# Side-chain substitutions in a minibinder against 3-hydroxylacyl-ACP dehydratase

The target was 3-hydroxylacyl-ACP dehydratase from Desulfovibrio.

Target sequence: MIQPVPVTDLLPHRPPMLLLDALESFSAQAARAVLEVRADNPFLRPNGLLERAAFAEMLAQCFAAGTGACLRAAGQRAPGWGYLAALRDVIVHDDARLGQRLAVTVCLTARLGNIAVVTGEVWCGEKLLASGQIKVFLPEEE

Starting binder sequence: MSNEEILFEALFILVDVIRYYLPNASAEKREEISRAGAEVYLKYKDVEELPVEEVIRKMAEDVLARVNSDAPKEENEEIVKLVMEIVDEIVN

A model of the two together, with the target as the first chain:
């Protein structure tokens, strides 16, 4: 029975670069977060569509928030710095637009030294907007 | 990837690298870094007369001048270099 956790407690990101609103569920290798696309978002294009590259960042932030939540559950603080996201291979199937409520899911599928391979999806209701994988650099710690 | 997509990715990489170098930054400082990043992105996203690599370098230097101006010059140069290396790996 886990209440959603505000992501400001879990991530070093702050507005306007903080893309997620809350973490809804998490485990050692998976997480689910939610967000609403708001009018004051600086990454909205003039046509009301969100920058497509934002989907990969949503996956990265969701994974980092899930990791932060696990650290807090173990009595530790989330790192003061985020994980560095790189090597993104994300397919956009449809755009996100102003006013939509999005769900983001991620799963750790592999770990190669300091690199985590994370797969994930972004949904609006039953509509898949984006899917794919990112690689996240894990500084110094396992 | 389009130049716009590359610049957007570079924005988040830059902010993440700065935060890596400032692990004890206050919440207020983190918000300042994020706001500077967004403002600089909006300033540079439509620049078309320069190669995308040079635009990224200018963005990084502008953000660092706003939020990390008291740091040693070598630290800021290292941040820019790391940002460019990570972006290069994403593009290539």
């Amino acid at each position: 029975m886990i209440q959603p956790v505000p992501v400001t407690d879990l991530l070093p990101h702050r507005p306007p670069m903080l893309l997620l609103d809350a973490l809804e569920s998490f485990s050692a290798q998976a997480a689910r977060a939610v967000l609403e696309v708001r009018a004051d978002n600086p990454f909205l294009r003039p046509n009301g569509l969100l920058e497509r590259a934002a989907f990969a960042e949503m996956l990265a932030q969701c994974f980092a928030a899930g990791t932060g939540a696990c650290l807090r559950a173990a009595g530790q603080r989330a790192p003061g710095w985020g994980y560095l996201a790189a090597l993104r291979d994300v397919i956009v199937h449809d755009d996100a637009r102003l006013g939509q409520r999005l769900a983001v899911t991620v799963c750790l599928t592999a770990r190669l030294g300091n690199i985590a391979v994370v797969t994930g999806e972004v949904w609006c209701g039953e509509k898949l907007l984006a899917s794919g994988q990112i690689k996240v650099f894990l500084p110094e710690e396992e | 990837m389009s130049n716009e997509e590359i610049l957007f990715e570079a924005l988040f990489i830059l902010v993440d690298v700065i935060r890596y170098y400032l692990p004890n930054a206050s919440a207020e400082k983190r918000e300042e870094i994020s706001r500077a990043g967004a403002e600089v992105y909006l300033k540079y996203k439509d620049v078309e007369e320069l190669p995308v690599e040079e635009v990224i370098r200018k963005m990084a230097e502008d953000v660092l001048a706003r939020v990390n101006s008291d740091a040693p010059k070598e630290e800021n140069e290292e941040i820019v270099k790391l940002v460019m290396e990570i972006v290069d790996e994403i593009v290539n």

Every structure and outcome below reflects a computed view of the interface, not a laboratory measurement.

## Step 1. E9F and L11F

The E9F/L11F variant was expected to bind more weakly than the starting design, which remained the running best. Binder Glu9 had formed a salt bridge with target Arg88. Phe9 exchanged it for packing against target Ala53, Ala56, Leu84 and Leu87, while binder Phe11 kept leucine's partners, target Met17 and Phe43. The lost charge pair may have outweighed the new packing, although neither substitution was tested alone.

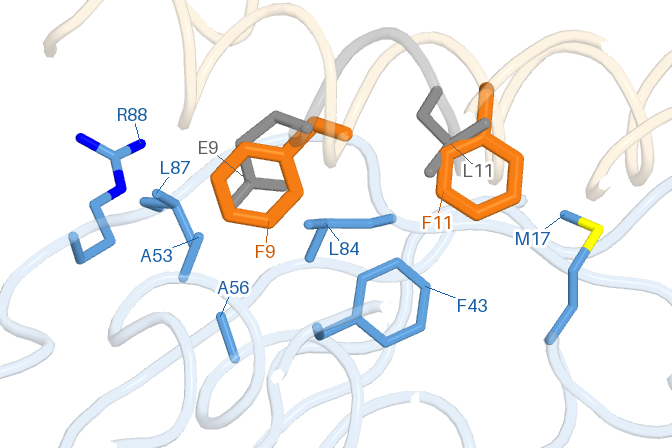
E9F and L11F near target Met17, Phe43, Ala53 and Arg88, with old side chains in gray, new ones in orange and target residues in blue. In every panel, a dashed line is a polar contact in that particular model; the discussion ignores those that don't recur across predictions.

## Step 2. S34W

Introduced into this binder, S34W was predicted to impair binding severely, and it was discarded. Binder Ser34, on helix 2, had lain against target Arg14 and Met17 and hydrogen-bonded to the Arg14 backbone. With tryptophan, the binder could not be placed reliably. A site so close to the target's main chain probably had no room for an indole ring.

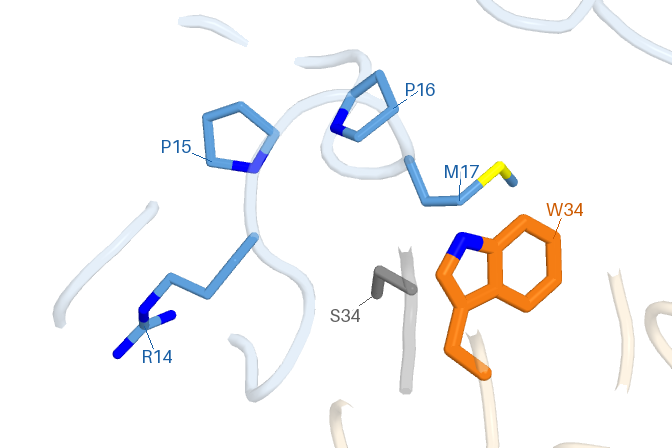
S34W beside target Arg14, Pro15, Pro16 and Met17.

## Step 3. I13W

I13W was flagged in the prediction as probably looser than the running best and was dropped. Binder Ile13 had made no consistent contact, whereas Trp13 reached target Leu84 and hydrogen-bonded to the backbone of target Ala85. These added contacts did not explain the decline.

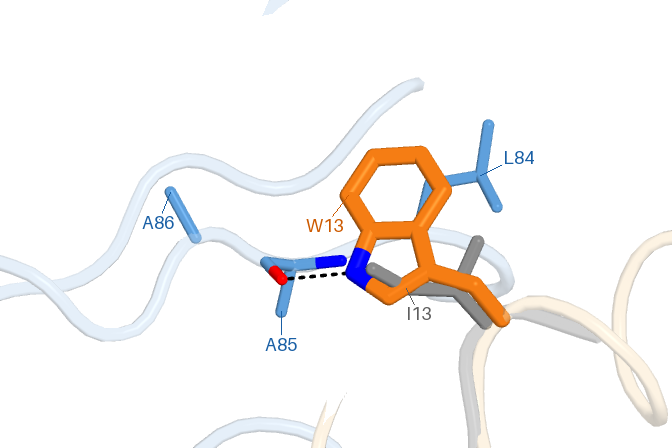
I13W beside target Leu84, Ala85 and Ala86.

## Step 4. D16Q

When D16Q was introduced into the running best, predicted binding was greatly weakened, so aspartate stayed. Binder Asp16 had touched target Leu84 and sat near the like-charged target Glu57. A neutral amide might have relieved that repulsion, yet the variant had no dependable binding orientation. The short carboxylate apparently contributed more than its acidic neighbor cost.

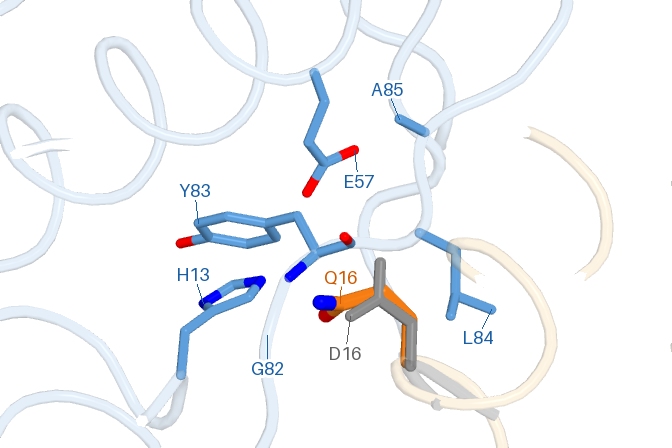
D16Q, overlaid on the earlier design's pose, near target His13, Glu57 and Leu84.

## Step 5. D16L and A27D

Compared with the running best, the D16L/A27D variant was expected to bind far more weakly and was rejected. Leucine replaced the binder's carboxylate near target Glu57 and Leu84, and aspartate replaced an alanine that had only grazed target Arg14. No reliable complex emerged. The resemblance to D16Q pointed to the loss of Asp16, though A27D may have contributed.

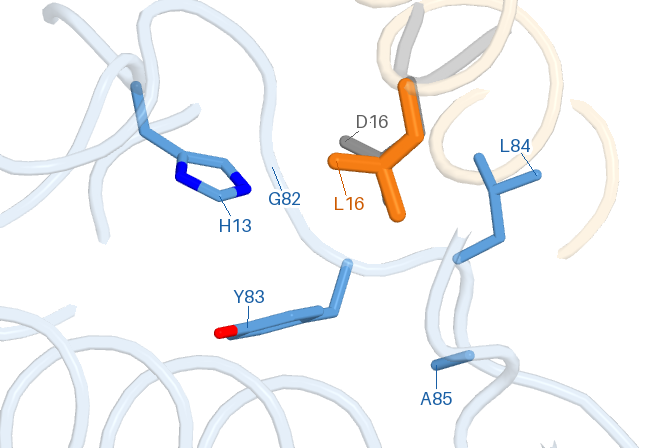
D16L, overlaid on the earlier design's pose, near target His13, Tyr83 and Leu84.

## Step 6. R19F

In this binder, R19F improved predicted binding greatly, and the variant became the running best. Binder Arg19 had rested against target Pro12 and His13. Phe19 kept both and also reached target Trp81, while binder Asp16 left target Leu84. An aromatic ring plausibly suited these ring-bearing loop residues better than a flexible, charged chain that is costly to remove from water.

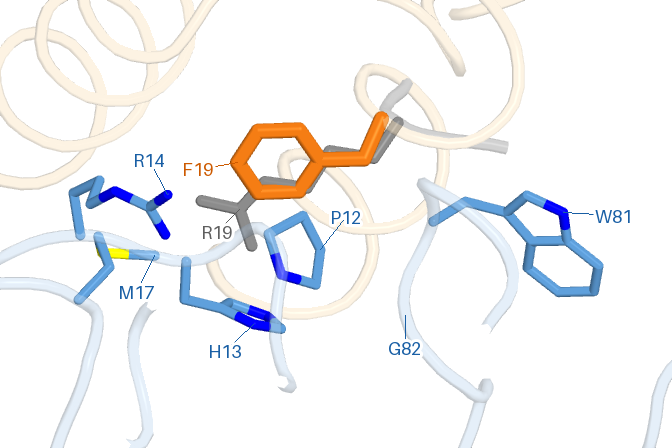
R19F among target Pro12, His13 and Trp81.

## Step 7. F19M and I90L

The prediction marked F19M with I90L as probably much looser than the running best, and neither was kept. Binder Met19 held on to target Pro12 but lost His13 and Trp81. Binder Leu90 touched target Ala86 just as isoleucine had. The contacts thus implicated position 19, suggesting that a hydrophobic chain could not stand in for a flat ring, although I90L could not be cleared.

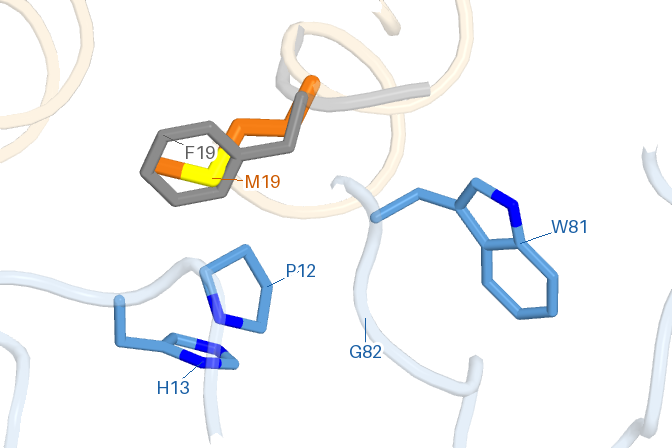
F19M near target Pro12, His13 and Trp81.

## Step 8. E4R and A27E

When E4R and A27E entered the running best, modelled binding improved, and both were carried forward alongside R19F. Binder Glu4 had been close to the like-charged target Glu51. Arg4 formed a salt bridge with that residue, despite lying near target Arg45. Binder Glu27 paired with target Arg14, where alanine had made no lasting contact. Better charge matching was the likely reason, but the credit could not be divided between the two sites.

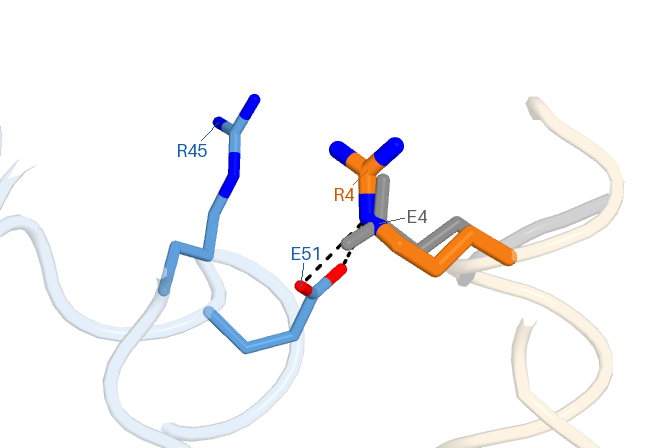
E4R beside target Arg45 and Glu51.

## Step 9. F12M and A38M

The F12M/A38M variant was expected to bind much more weakly than the running best and was set aside. Binder Phe12 had contacted target Met17, Leu19, Phe43 and Glu57, of which Met12 kept only Met17 and Glu57. Binder Met38 added target Met17, Pro42 and Phe43 to alanine's contact with Pro16, but binder Phe8, Leu11 and Leu42 all lost contacts. Removing the ring may have underfilled a hydrophobic patch, or the larger residue at 38 may have wedged the surfaces apart.

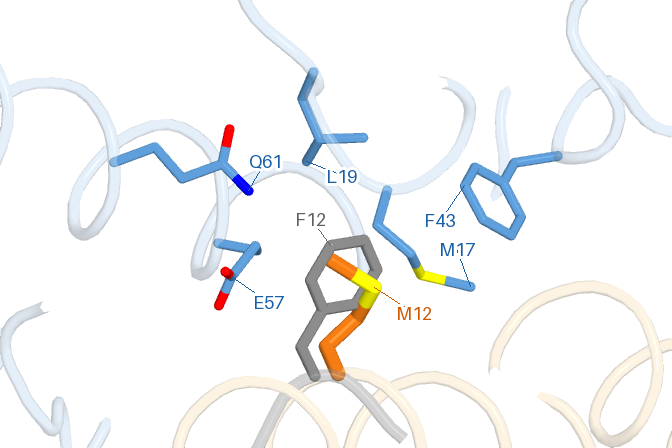
F12M among target Met17, Leu19, Phe43 and Glu57.

## Step 10. F8A

Placed in this binder, F8A was predicted to improve binding, and it joined the running best. Binder Phe8 had covered target Phe43, Glu51, Ala53 and Ala54. Ala8 kept Phe43 and Glu51, while binder Phe12 took over Ala53 and Ala54 and binder Ala38 reached target Pro42. The smaller side chain seemed to let its neighbors settle closer to the target.

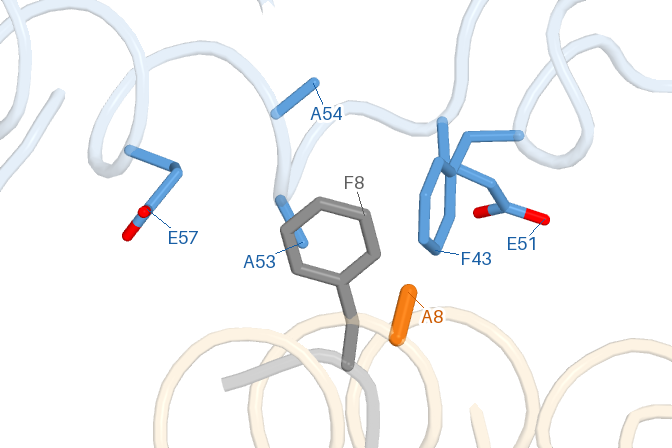
F8A near target Phe43, Glu51, Ala53 and Ala54.

## Step 11. I13R and L42R

I13R with L42R was scored as probably indistinguishable from the running best in predicted binding, and the pair was not adopted. Binder Ile13 had only brushed target Arg88, whereas Arg13 formed a salt bridge with target Glu57 and leaned on Leu84. Binder Glu89 also paired with target Arg88, but binder Arg42 lost leucine's contact with target Pro42. The gains and the loss may have cancelled, or each may have been small.

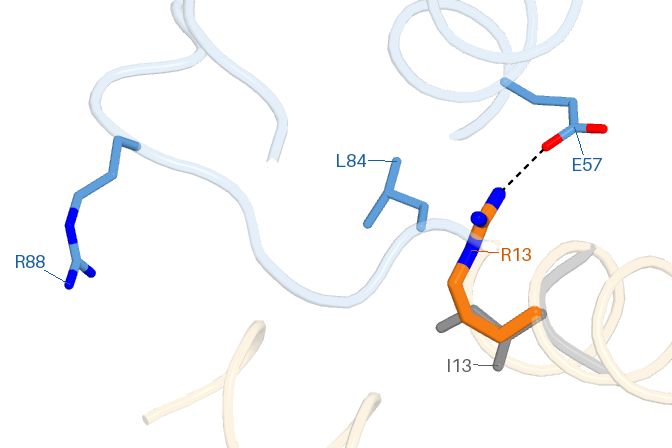
I13R near target Glu57, Leu84 and Arg88.

## Step 12. E9D

When E9D was introduced into the running best, computed binding was essentially unchanged, and glutamate was retained. Binder Asp9 preserved both the contact with target Ala53 and the salt bridge to target Arg88. The charge pair evidently tolerated a shorter side chain.

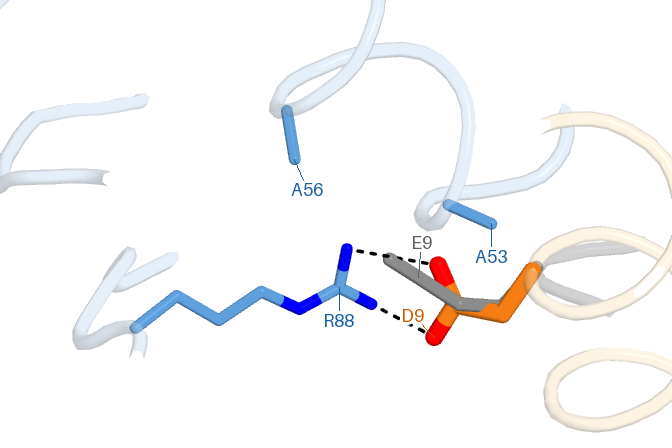
E9D near target Ala53, Ala56 and Arg88.

## Step 13. L11A

The L11A variant was expected to bind about as tightly as the running best and did not replace it. Binder Leu11 had touched target Met17 and Phe43, while Ala11 reached only Phe43. The loss perhaps mattered little because binder Phe12, Val15 and Ser34 also covered target Met17.

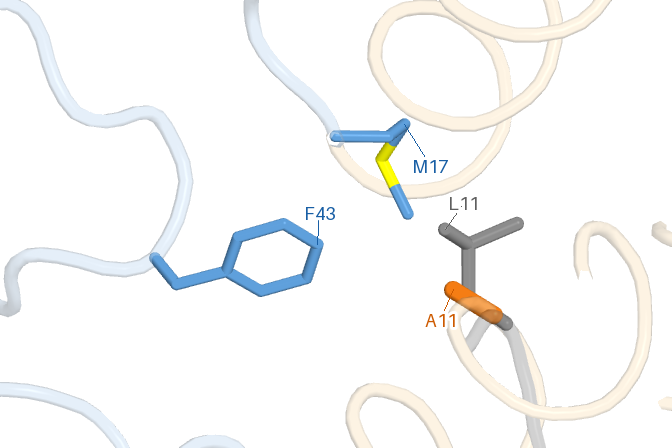
L11A beside target Met17 and Phe43.

## Step 14. E27Q

In this binder, E27Q had no appreciable effect on predicted binding and was not taken up. The salt bridge from binder Glu27 to target Arg14 gave way to a hydrogen bond from Gln27. A neutral polar partner appeared to serve this arginine about as well as a charged one.

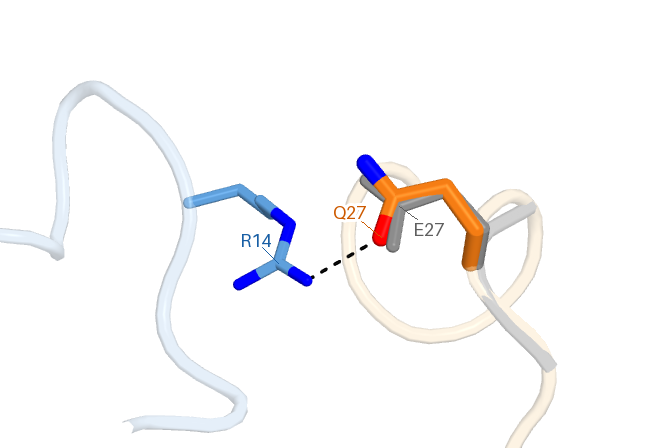
E27Q beside target Arg14.

## Step 15. F19E and S34D

The prediction flagged F19E with S34D as probably looser than the running best, which was left unchanged. Binder Phe19 had been lying against target Pro12 and His13. Glu19 kept Pro12 but traded the His13 packing for a hydrogen bond. Binder Asp34 reproduced serine's contacts, including the bond to the target Arg14 backbone. The cost could have come from losing the ring, from partly burying a new charge, or from both.

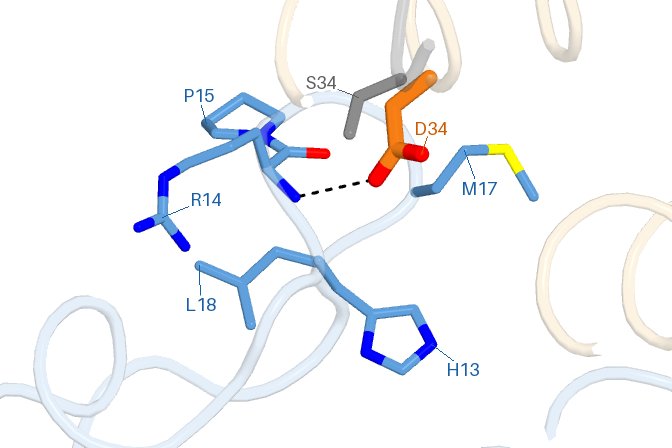
S34D near target His13, Arg14 and Met17.

## Step 16. A8Q and I86L

With A8Q and I86L in the running best, modelled binding was weakened, and both were discarded. Binder Gln8 hydrogen-bonded to target Glu51 and touched Ala53, but gave up alanine's contact with target Phe43. Binder Leu86 settled on target Ala86, in a strand that isoleucine had only skimmed. The result fitted a preference for a small residue at position 8, although A8Q was not isolated.

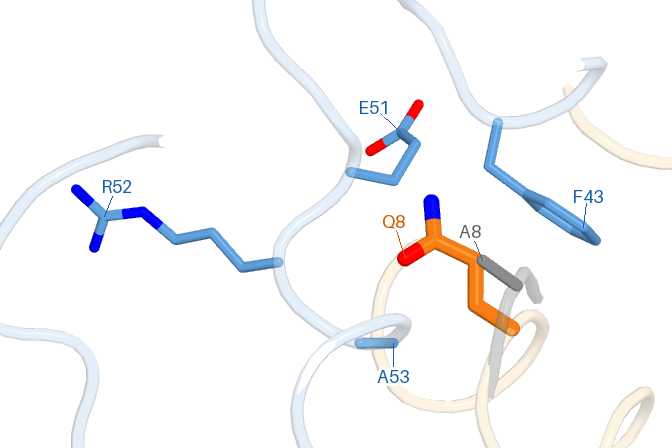
A8Q near target Phe43, Glu51 and Ala53.

## Step 17. R30K

The R30K variant was expected to bind about as well as the running best, so arginine stayed. Binder Lys30, like Arg30, lay against target Pro12 and Arg14, with its positive charge close to the latter. Both the packing and any repulsion were presumably preserved.

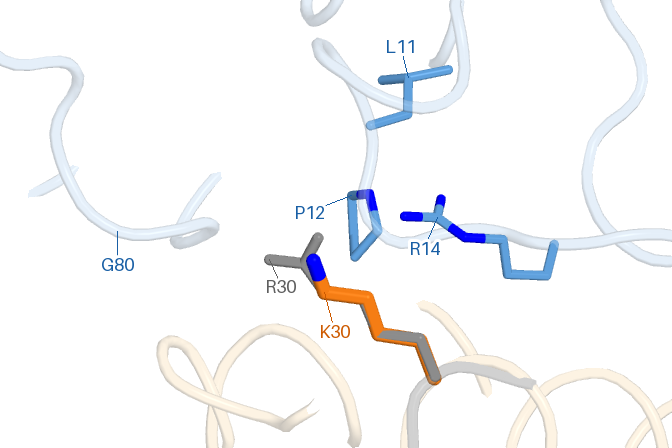
R30K near target Pro12 and Arg14.

## Step 18. E31D

Introduced into this binder, E31D was predicted to leave binding much the same and was not kept. Binder Glu31 had rested on target Arg14, whereas the shorter Asp31 scarcely reached target Arg14 and Pro15. That contact probably contributed little.

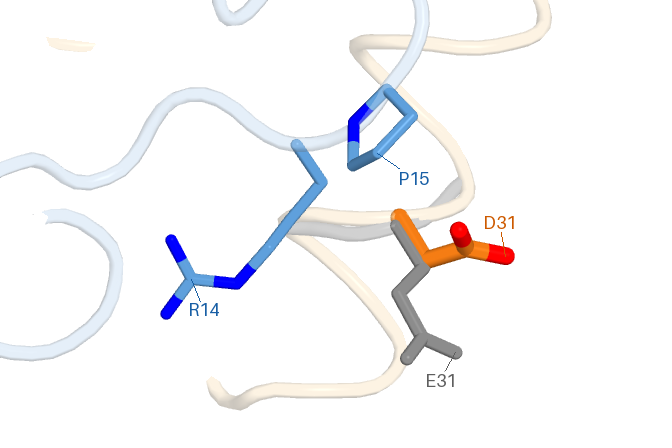
E31D beside target Arg14 and Pro15.

## The best design

The best design in the series was the step 10 variant, carrying E4R, F8A, R19F and A27E. It was predicted to bind far better than the start, and its interface was modelled with confidence.

Final binder sequence: MSNREILAEALFILVDVIFYYLPNASEEKREEISRAGAEVYLKYKDVEELPVEEVIRKMAEDVLARVNSDAPKEENEEIVKLVMEIVDEIVN

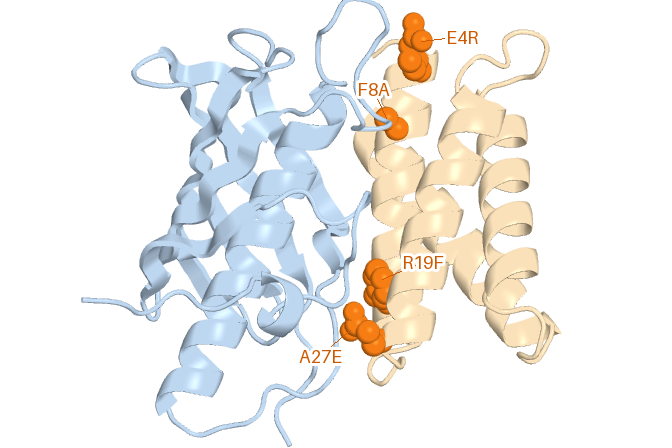
The whole final complex, with the target in pale blue, the binder in pale orange and the side chains that differ from the start as orange spheres.

## What this target wants from a binder

The predictions favored phenylalanine at two positions on binder helix 1. Phe12 covered the patch around target Met17, Leu19 and Phe43, and Phe19 lay against target Pro12 and His13, although its contact with Trp81 did not persist in the final model. The evidence was firmer for position 19, since position 12 changed only together with 38. At binder position 8, alanine was preferred to phenylalanine, apparently because it allowed closer packing nearby.

Among the binder's polar residues, the predictions favored keeping Asp16, which hydrogen-bonded to target His13 in the final model, and the small Ser34 against the target Arg14 backbone. They also favored complementary partners for the target's charges: arginine at binder position 4 for Glu51, either acid at 9 for Arg88, and glutamate or glutamine at 27 for Arg14. The binder tolerated alanine at 11 and conservative substitutions at 30 and 31.

The clearest changes to avoid in the binder were tryptophan at 13 or 34 and the replacement of Asp16. Variants that gave up Phe12, Phe19 or the acid at 9 also fared worse, though each carried a second substitution. New contacts alone were a poor guide, because several variants that gained them were predicted to bind more weakly.